A minibinder for Corynebacterium glutaredoxin

How do you get a small helical protein to hold on to a surface crowded with charge? Our target was glutaredoxin from Corynebacterium, and the site, spread over strands, loops and a helix, mixed many acidic side chains with a few basic and hydrophobic ones. Polar groups are comfortable in water, so a binder that covers them has to repay the cost of pushing that water aside.

Here is the target sequence: MARRIVEFMVRTGCGSCSRVYEQILPVVEAAGATLQVRNVEEEKELNMEYGDRVPVVVIDGEEFACWEVENAELAAELAR

And here is the starting binder, 94 residues long: SVAEIMEGLARDPGFYERLAREAARDRAVFKLALRALYQFAKEDPAFRYFTQAVLAYRRGDPEAFRRYLEAFYGEAPDPSERAKRILERWRASQ

All the structures and binding outcomes here were predicted by computation, and none was measured.

At the start, the binder met the target with helices 3, 4 and 5. Its Y38, A41, R48 and T51 gathered around target W67, while its Q52 hydrogen-bonded to the nearby backbone and its L55 lay along a target strand. Binder K31 and R58 paired with target E49 and E62 respectively, and binder R59, R67 and Y68 converged on target E73. Each candidate was made from, and compared with, the best design so far, which I'll call the incumbent.

The predicted binding outcome for R27Y+R48E, against the starting design, was a large loss. Binder R27 had only grazed target G61 and E62, whereas R48 had rested against target W67. The candidate could not be placed reliably on the target. Bringing a carboxylate to an acidic site was a plausible cause, although the substitutions were not separated.

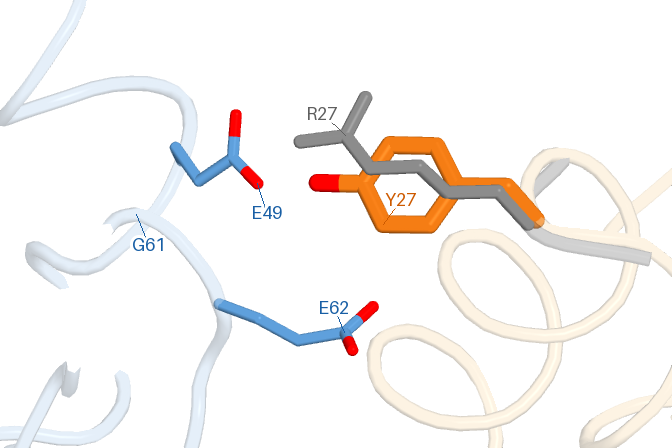
R27Y laid onto the earlier pose near target E49, G61 and E62, with the old side chain gray, the new one orange and target residues blue. Here and below, any dashes link polar atoms that lie close in one sampled model; a bond that most other predictions lack is treated as absent in the text.

Y38H+R58A+R59K was predicted to reduce affinity sharply. Binder Y38 had touched target D52, R53 and W67, while the arginines had formed salt bridges with target E62 and E73. No dependable arrangement emerged, and with so much disturbed at once, I can't single out a culprit.

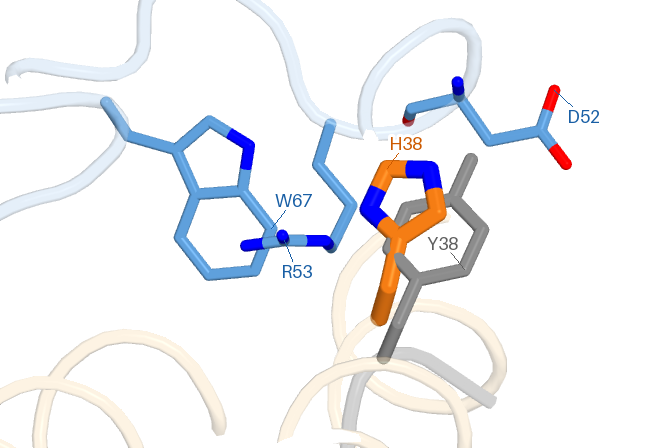
Y38H beside target D52, R53 and W67.

After R21E+Q52N, modelled binding moved downward. Binder position 21, in helix 2, had no lasting contact either way. In helix 4, Q52 had hydrogen-bonded to the backbone of target C66 and E68, which the asparagine merely brushed, and binder F30 also left target E62. Asparagine is a carbon shorter than glutamine, so its reach may depend on how the helix sits.

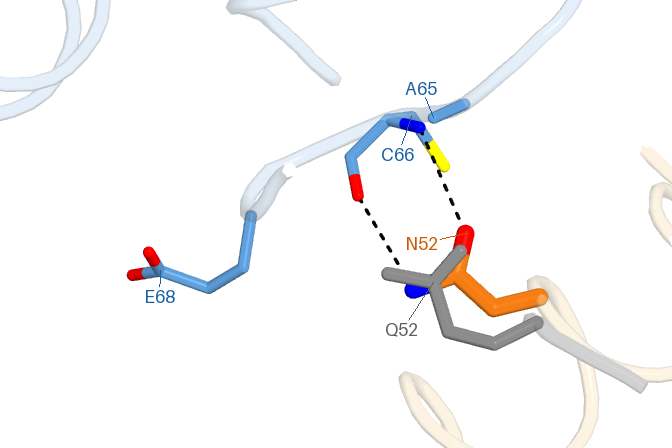
Q52N beside target A65, C66 and E68.

For Y38R+Q52N+L55V, the computed call was greatly weakened binding. This replaced the binder's ring beside target W67, shortened its amide, and trimmed the leucine that had covered target E63, F64 and A65. The resulting complex was too uncertain to show what the new side chains did.

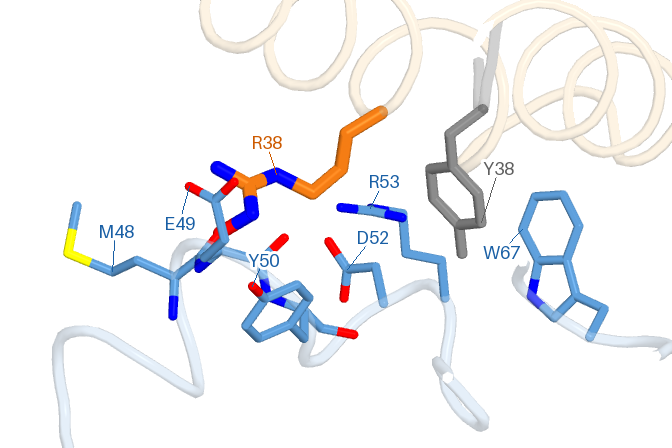
Y38R among target residues including E49, D52, R53 and W67.

The predicted outcome of Q52N+Y68R for engagement of the target was essentially no change. Binder N52 kept the backbone hydrogen bond to target C66 but not to E68. In helix 5, arginine exchanged tyrosine's hydrogen bond and packing with target E73 for a salt bridge. Elsewhere, binder F30 and Y38 lost contacts. Gains and losses may have cancelled, and the starting design stayed.

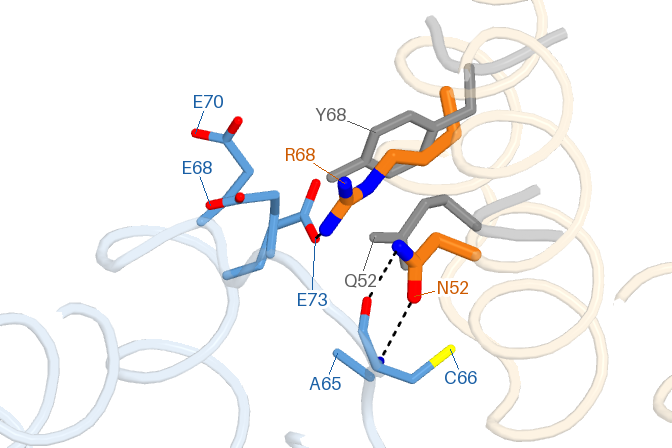
Q52N+Y68R with target A65, C66, E68, E70 and E73.

The A64V+R67Q change badly hurt predicted binding. At binder position 64, valine skimmed target E73 just as alanine had. Neutral Q67 gave up the salt bridge to that glutamate, and binder Q52 lost its bond to the backbone of target E68. The missing charge pair seemed the likelier explanation.

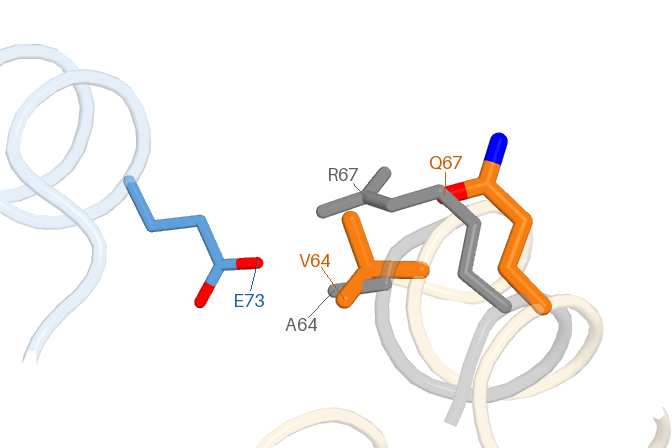
A64V+R67Q beside target E73.

With the incumbent as our comparison, L34R+Y38T+R59W came out as a heavy predicted loss. Binder L34 had made only glancing contact with target R53 and E63, but Y38 had been well engaged, and R59 had reached target F64, E73 and R80. No credible docking remained, so the tryptophan could not be judged apart from its companions.

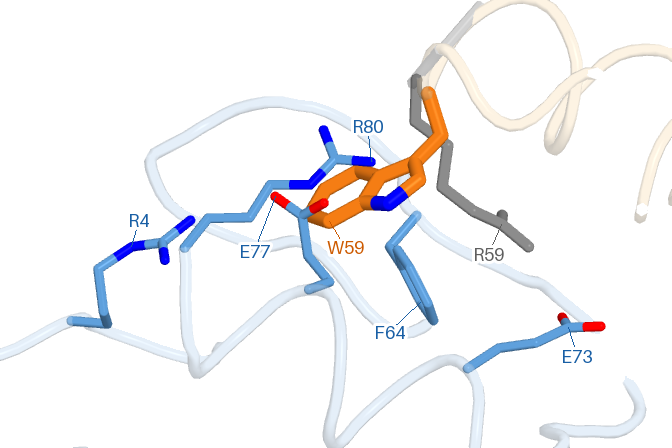
R59W laid onto the earlier pose, near target R4, F64, E73, E77 and R80.

F30T+R67I was expected to lower affinity a great deal. It removed the binder's ring against target E62 and the R67 salt bridge to target E73, leaving the binder's position unresolved. Like glutamine before it, isoleucine had no charge to offer that glutamate.

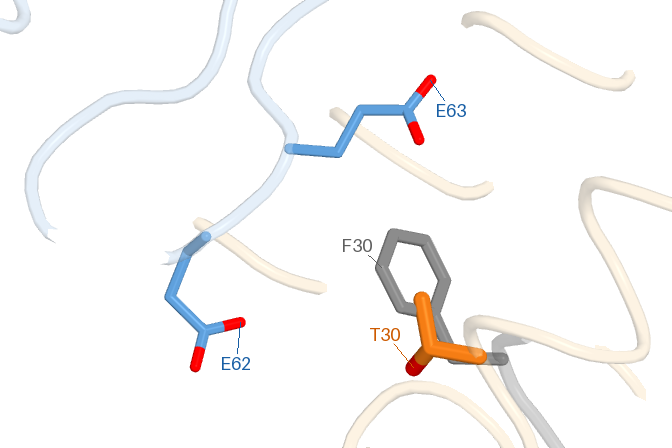
F30T beside target E62 and E63.

According to the model, binding after L34F+R48M fell steeply. Binder L34, at the fringe of target R53 and E63, became a bulkier ring, and R48, against target W67, became uncharged. Crowding or lost electrostatic attraction could have mattered, but there was no trustworthy complex to inspect.

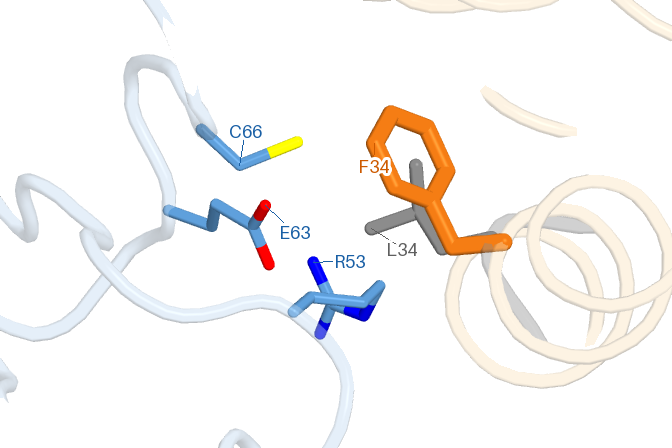
L34F laid onto the earlier pose, near target R53, E63 and C66.

For L55I, the computed call was improved binding, which gave us a new incumbent. This helix 4 side chain still covered target E63 and F64, but now touched C66 in place of A65. Binder Q52 gained packing against target W67, although F30 and Y38 loosened their contacts. Leucine and isoleucine are the same size, so I would infer that branching nearer the backbone fitted this strand better.

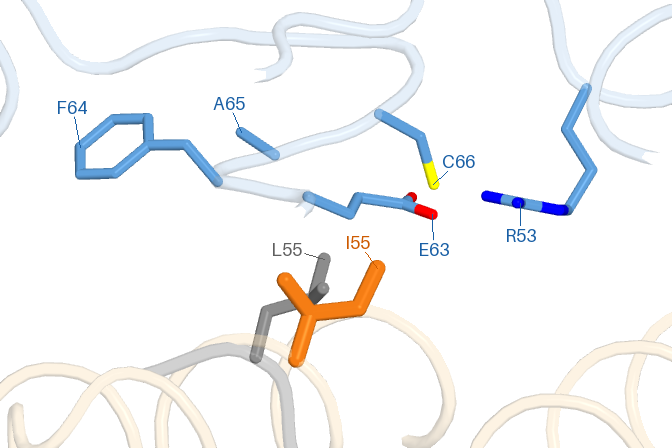
L55I with target R53, E63, F64, A65 and C66.

The modelled result of R48Y+Q52M+I55M was a large loss of engagement. Binder Y48 stayed against target W67 and even added a hydrogen bond to the backbone of E68. But binder M52 settled on target A65 without the bond to C66, M55 gave up target F64 and C66, and T51 slipped off target W67. Flexible methionines may have been poor stand-ins for an amide and a branched side chain.

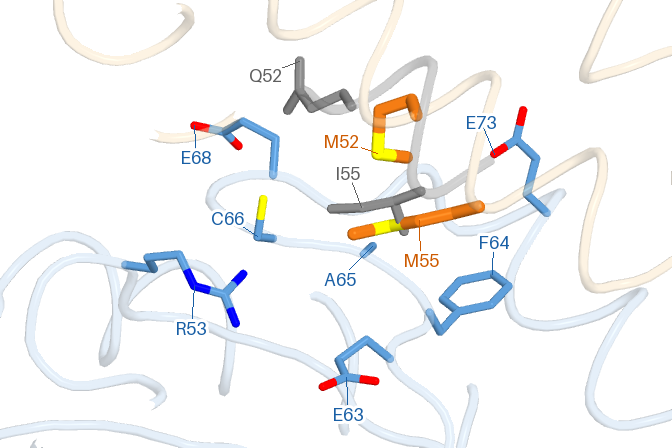
Q52M+I55M among target residues including E63, F64, A65 and C66.

The F15Y+Q52N+Y68R change helped predicted binding, and all three substitutions were carried forward. Binder position 15, in helix 2, stayed off the interface. N52 both hydrogen-bonded to and rested against target C66, and R68 formed a salt bridge with target E73, which the tyrosine by now scarcely reached. Binder R58, meanwhile, lost its bridge to target E62. Remember that Q52N+Y68R had been neutral earlier. The difference could have come from I55, from Y15, or from both.

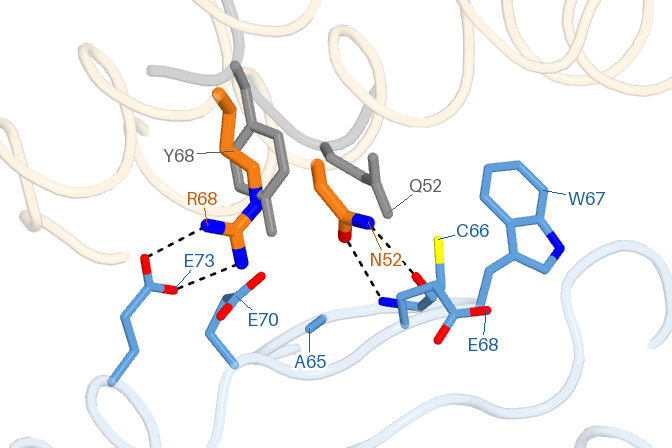
Q52N+Y68R among target residues including C66, W67 and E73.

Set against this new incumbent, A64G+R67Y was a predicted loss. Binder G64, like alanine, hardly met target E73. R67 had packed and paired with that glutamate, whereas tyrosine only brushed target E70. Losing the charge may again have mattered, and glycine also tends to loosen a helix.

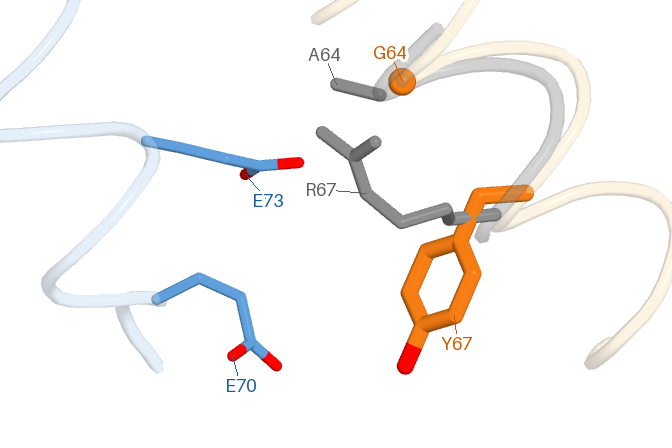
A64G+R67Y beside target E70 and E73.

K31E+N52Y+R68E was predicted to cut affinity severely. It reversed the binder charges paired with target E49 and E73, and put a large ring where the amide had bonded to target C66. No convincing bound structure was found. Repulsion between carboxylates would be the natural reading, though the ring may have contributed.

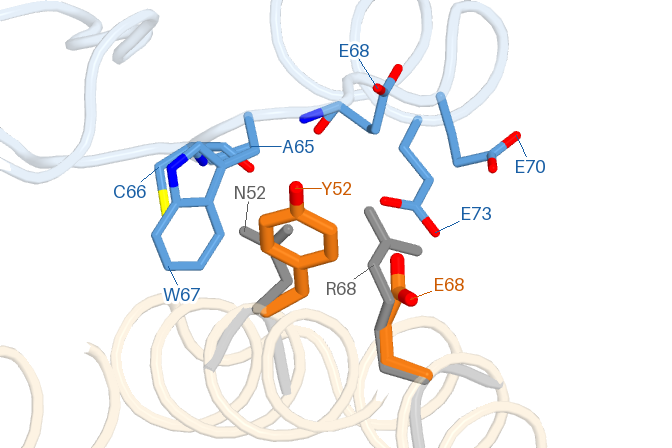
N52Y+R68E laid onto the earlier pose, near target residues including C66, W67 and E73.

After F30Y+A64L, computed binding moved upward, and this candidate became the incumbent. Binder position 30 just grazed target E63 with either ring. Leucine at position 64, however, packed against target F64 and E73, where alanine had fallen short and valine, earlier, had too. Binder R48 gained a salt bridge to target E68, while R59 lost its own to E73. Leucine's longer reach was the likelier source of the gain, though it was not tested alone.

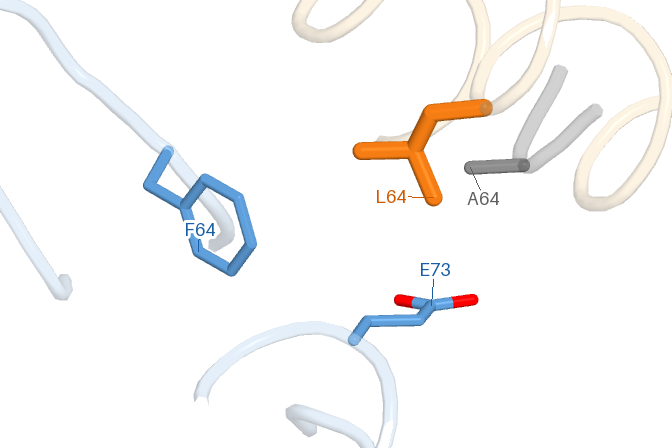
A64L beside target F64 and E73.

For N52L+D61W, the prediction was much weaker binding. Leucine at binder position 52 still touched target A65 but could not keep the hydrogen bonds to the backbone of C66 and E68. In a binder loop, D61 had sat near the like-charged target E77 while pairing with R80. Tryptophan lay against both, and against A76, but binder L64 came away from target F64. The added packing apparently did not repay what was lost.

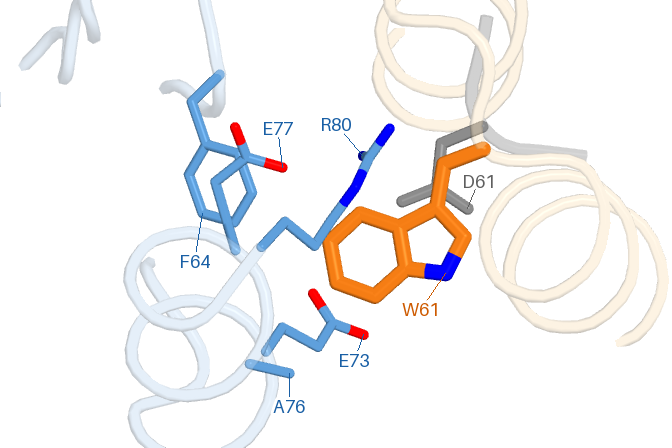
D61W with target F64, E73, A76, E77 and R80.

The outcome of R58Q+R59F for predicted engagement was an improvement, and both were kept. Binder position 58 had no persistent contact before or after. R59 had held backbone hydrogen bonds and a salt bridge with target E77, but sat close to the positive target R4. Phenylalanine gave up those polar bonds and nestled against target I59, E62, F64 and E77. My inference is that covering this hydrophobic patch, and relieving the repulsion, was worth more.

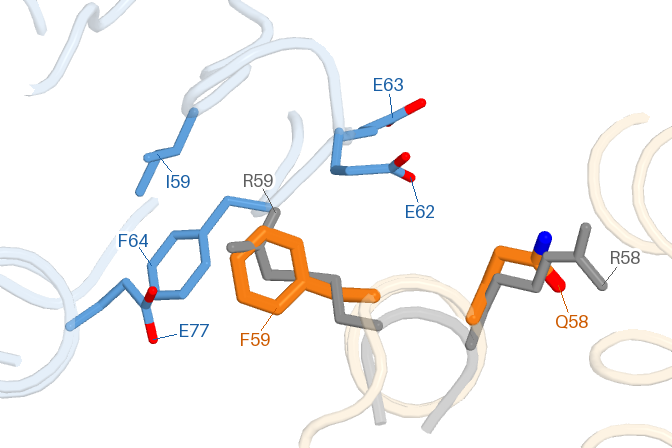
R58Q+R59F with target I59, E62, E63, F64 and E77.

The Y30F change was about neutral for modelled binding, so the incumbent kept its tyrosine. Binder Y30 had lightly touched target E63, and phenylalanine made no consistent contact. The hydroxyl seemed to matter little, which supported L64 as the useful half of the earlier pair.

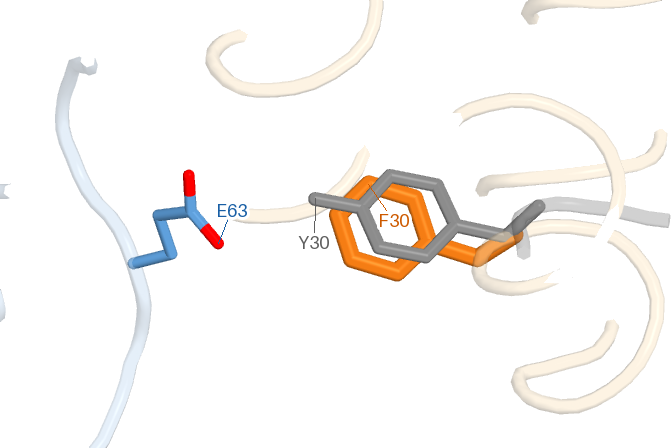
Y30F beside target E63.

The predicted binding outcome for R68Y, against the incumbent, was a large loss. Binder R68 had both paired with target E73 and hydrogen-bonded to the backbone of target F64, and with tyrosine the binder could no longer be positioned with confidence. Here the effect belonged to a single substitution. Since earlier incumbents had managed with tyrosine, the interface had apparently come to depend on the arginine.

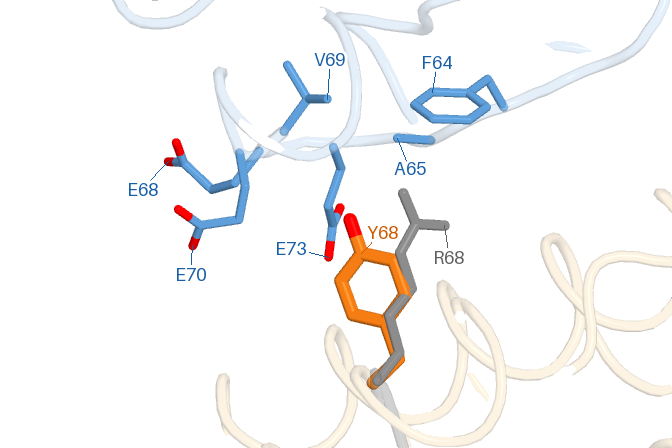
R68Y laid onto the earlier pose, near target residues including F64, E70 and E73.

The best design overall was therefore the one that emerged with R58Q+R59F. It carried F15Y+F30Y+Q52N+L55I+R58Q+R59F+A64L+Y68R, and it was predicted to bind far better than the start, with a confidently modelled interface.

Here is its sequence: SVAEIMEGLARDPGYYERLAREAARDRAVYKLALRALYQFAKEDPAFRYFTNAVIAYQFGDPELFRRRLEAFYGEAPDPSERAKRILERWRASQ

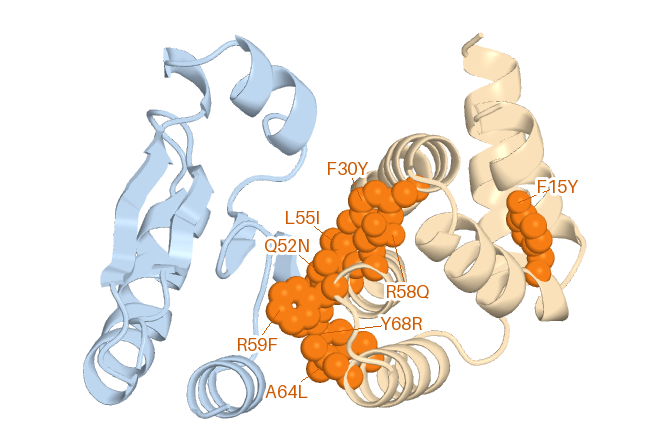
The whole final complex, with the target pale blue, the binder pale orange and the side chains that differ from the start as orange spheres.

So what did this target want from a binder? For all its charge, the predictions favored well-shaped hydrophobic side chains around target F64: isoleucine at binder position 55, phenylalanine at 59 and leucine at 64. They favored arginine at binder position 68, facing target E73, and an amide at 52 to bond with the backbone of target C66. Binder A41, R48 and T51 against target W67, Y38 against target D52, and D61 paired with target R80 completed the interface. The evidence was cleanest for binder I55 and R68, each tested alone, while position 30 accepted either phenylalanine or tyrosine.

The predictions went against candidates that put glutamate in place of the binder's basic interface residues, exchanged the amide at 52 for a hydrophobic or aromatic side chain, or replaced binder Y38, R48 or R67, although those changes always came with others. What they favored was a positive charge where a carboxylate could pair with it, a hydrogen-bonding group where the backbone was available, and a snug nonpolar fit over the hydrophobic patch.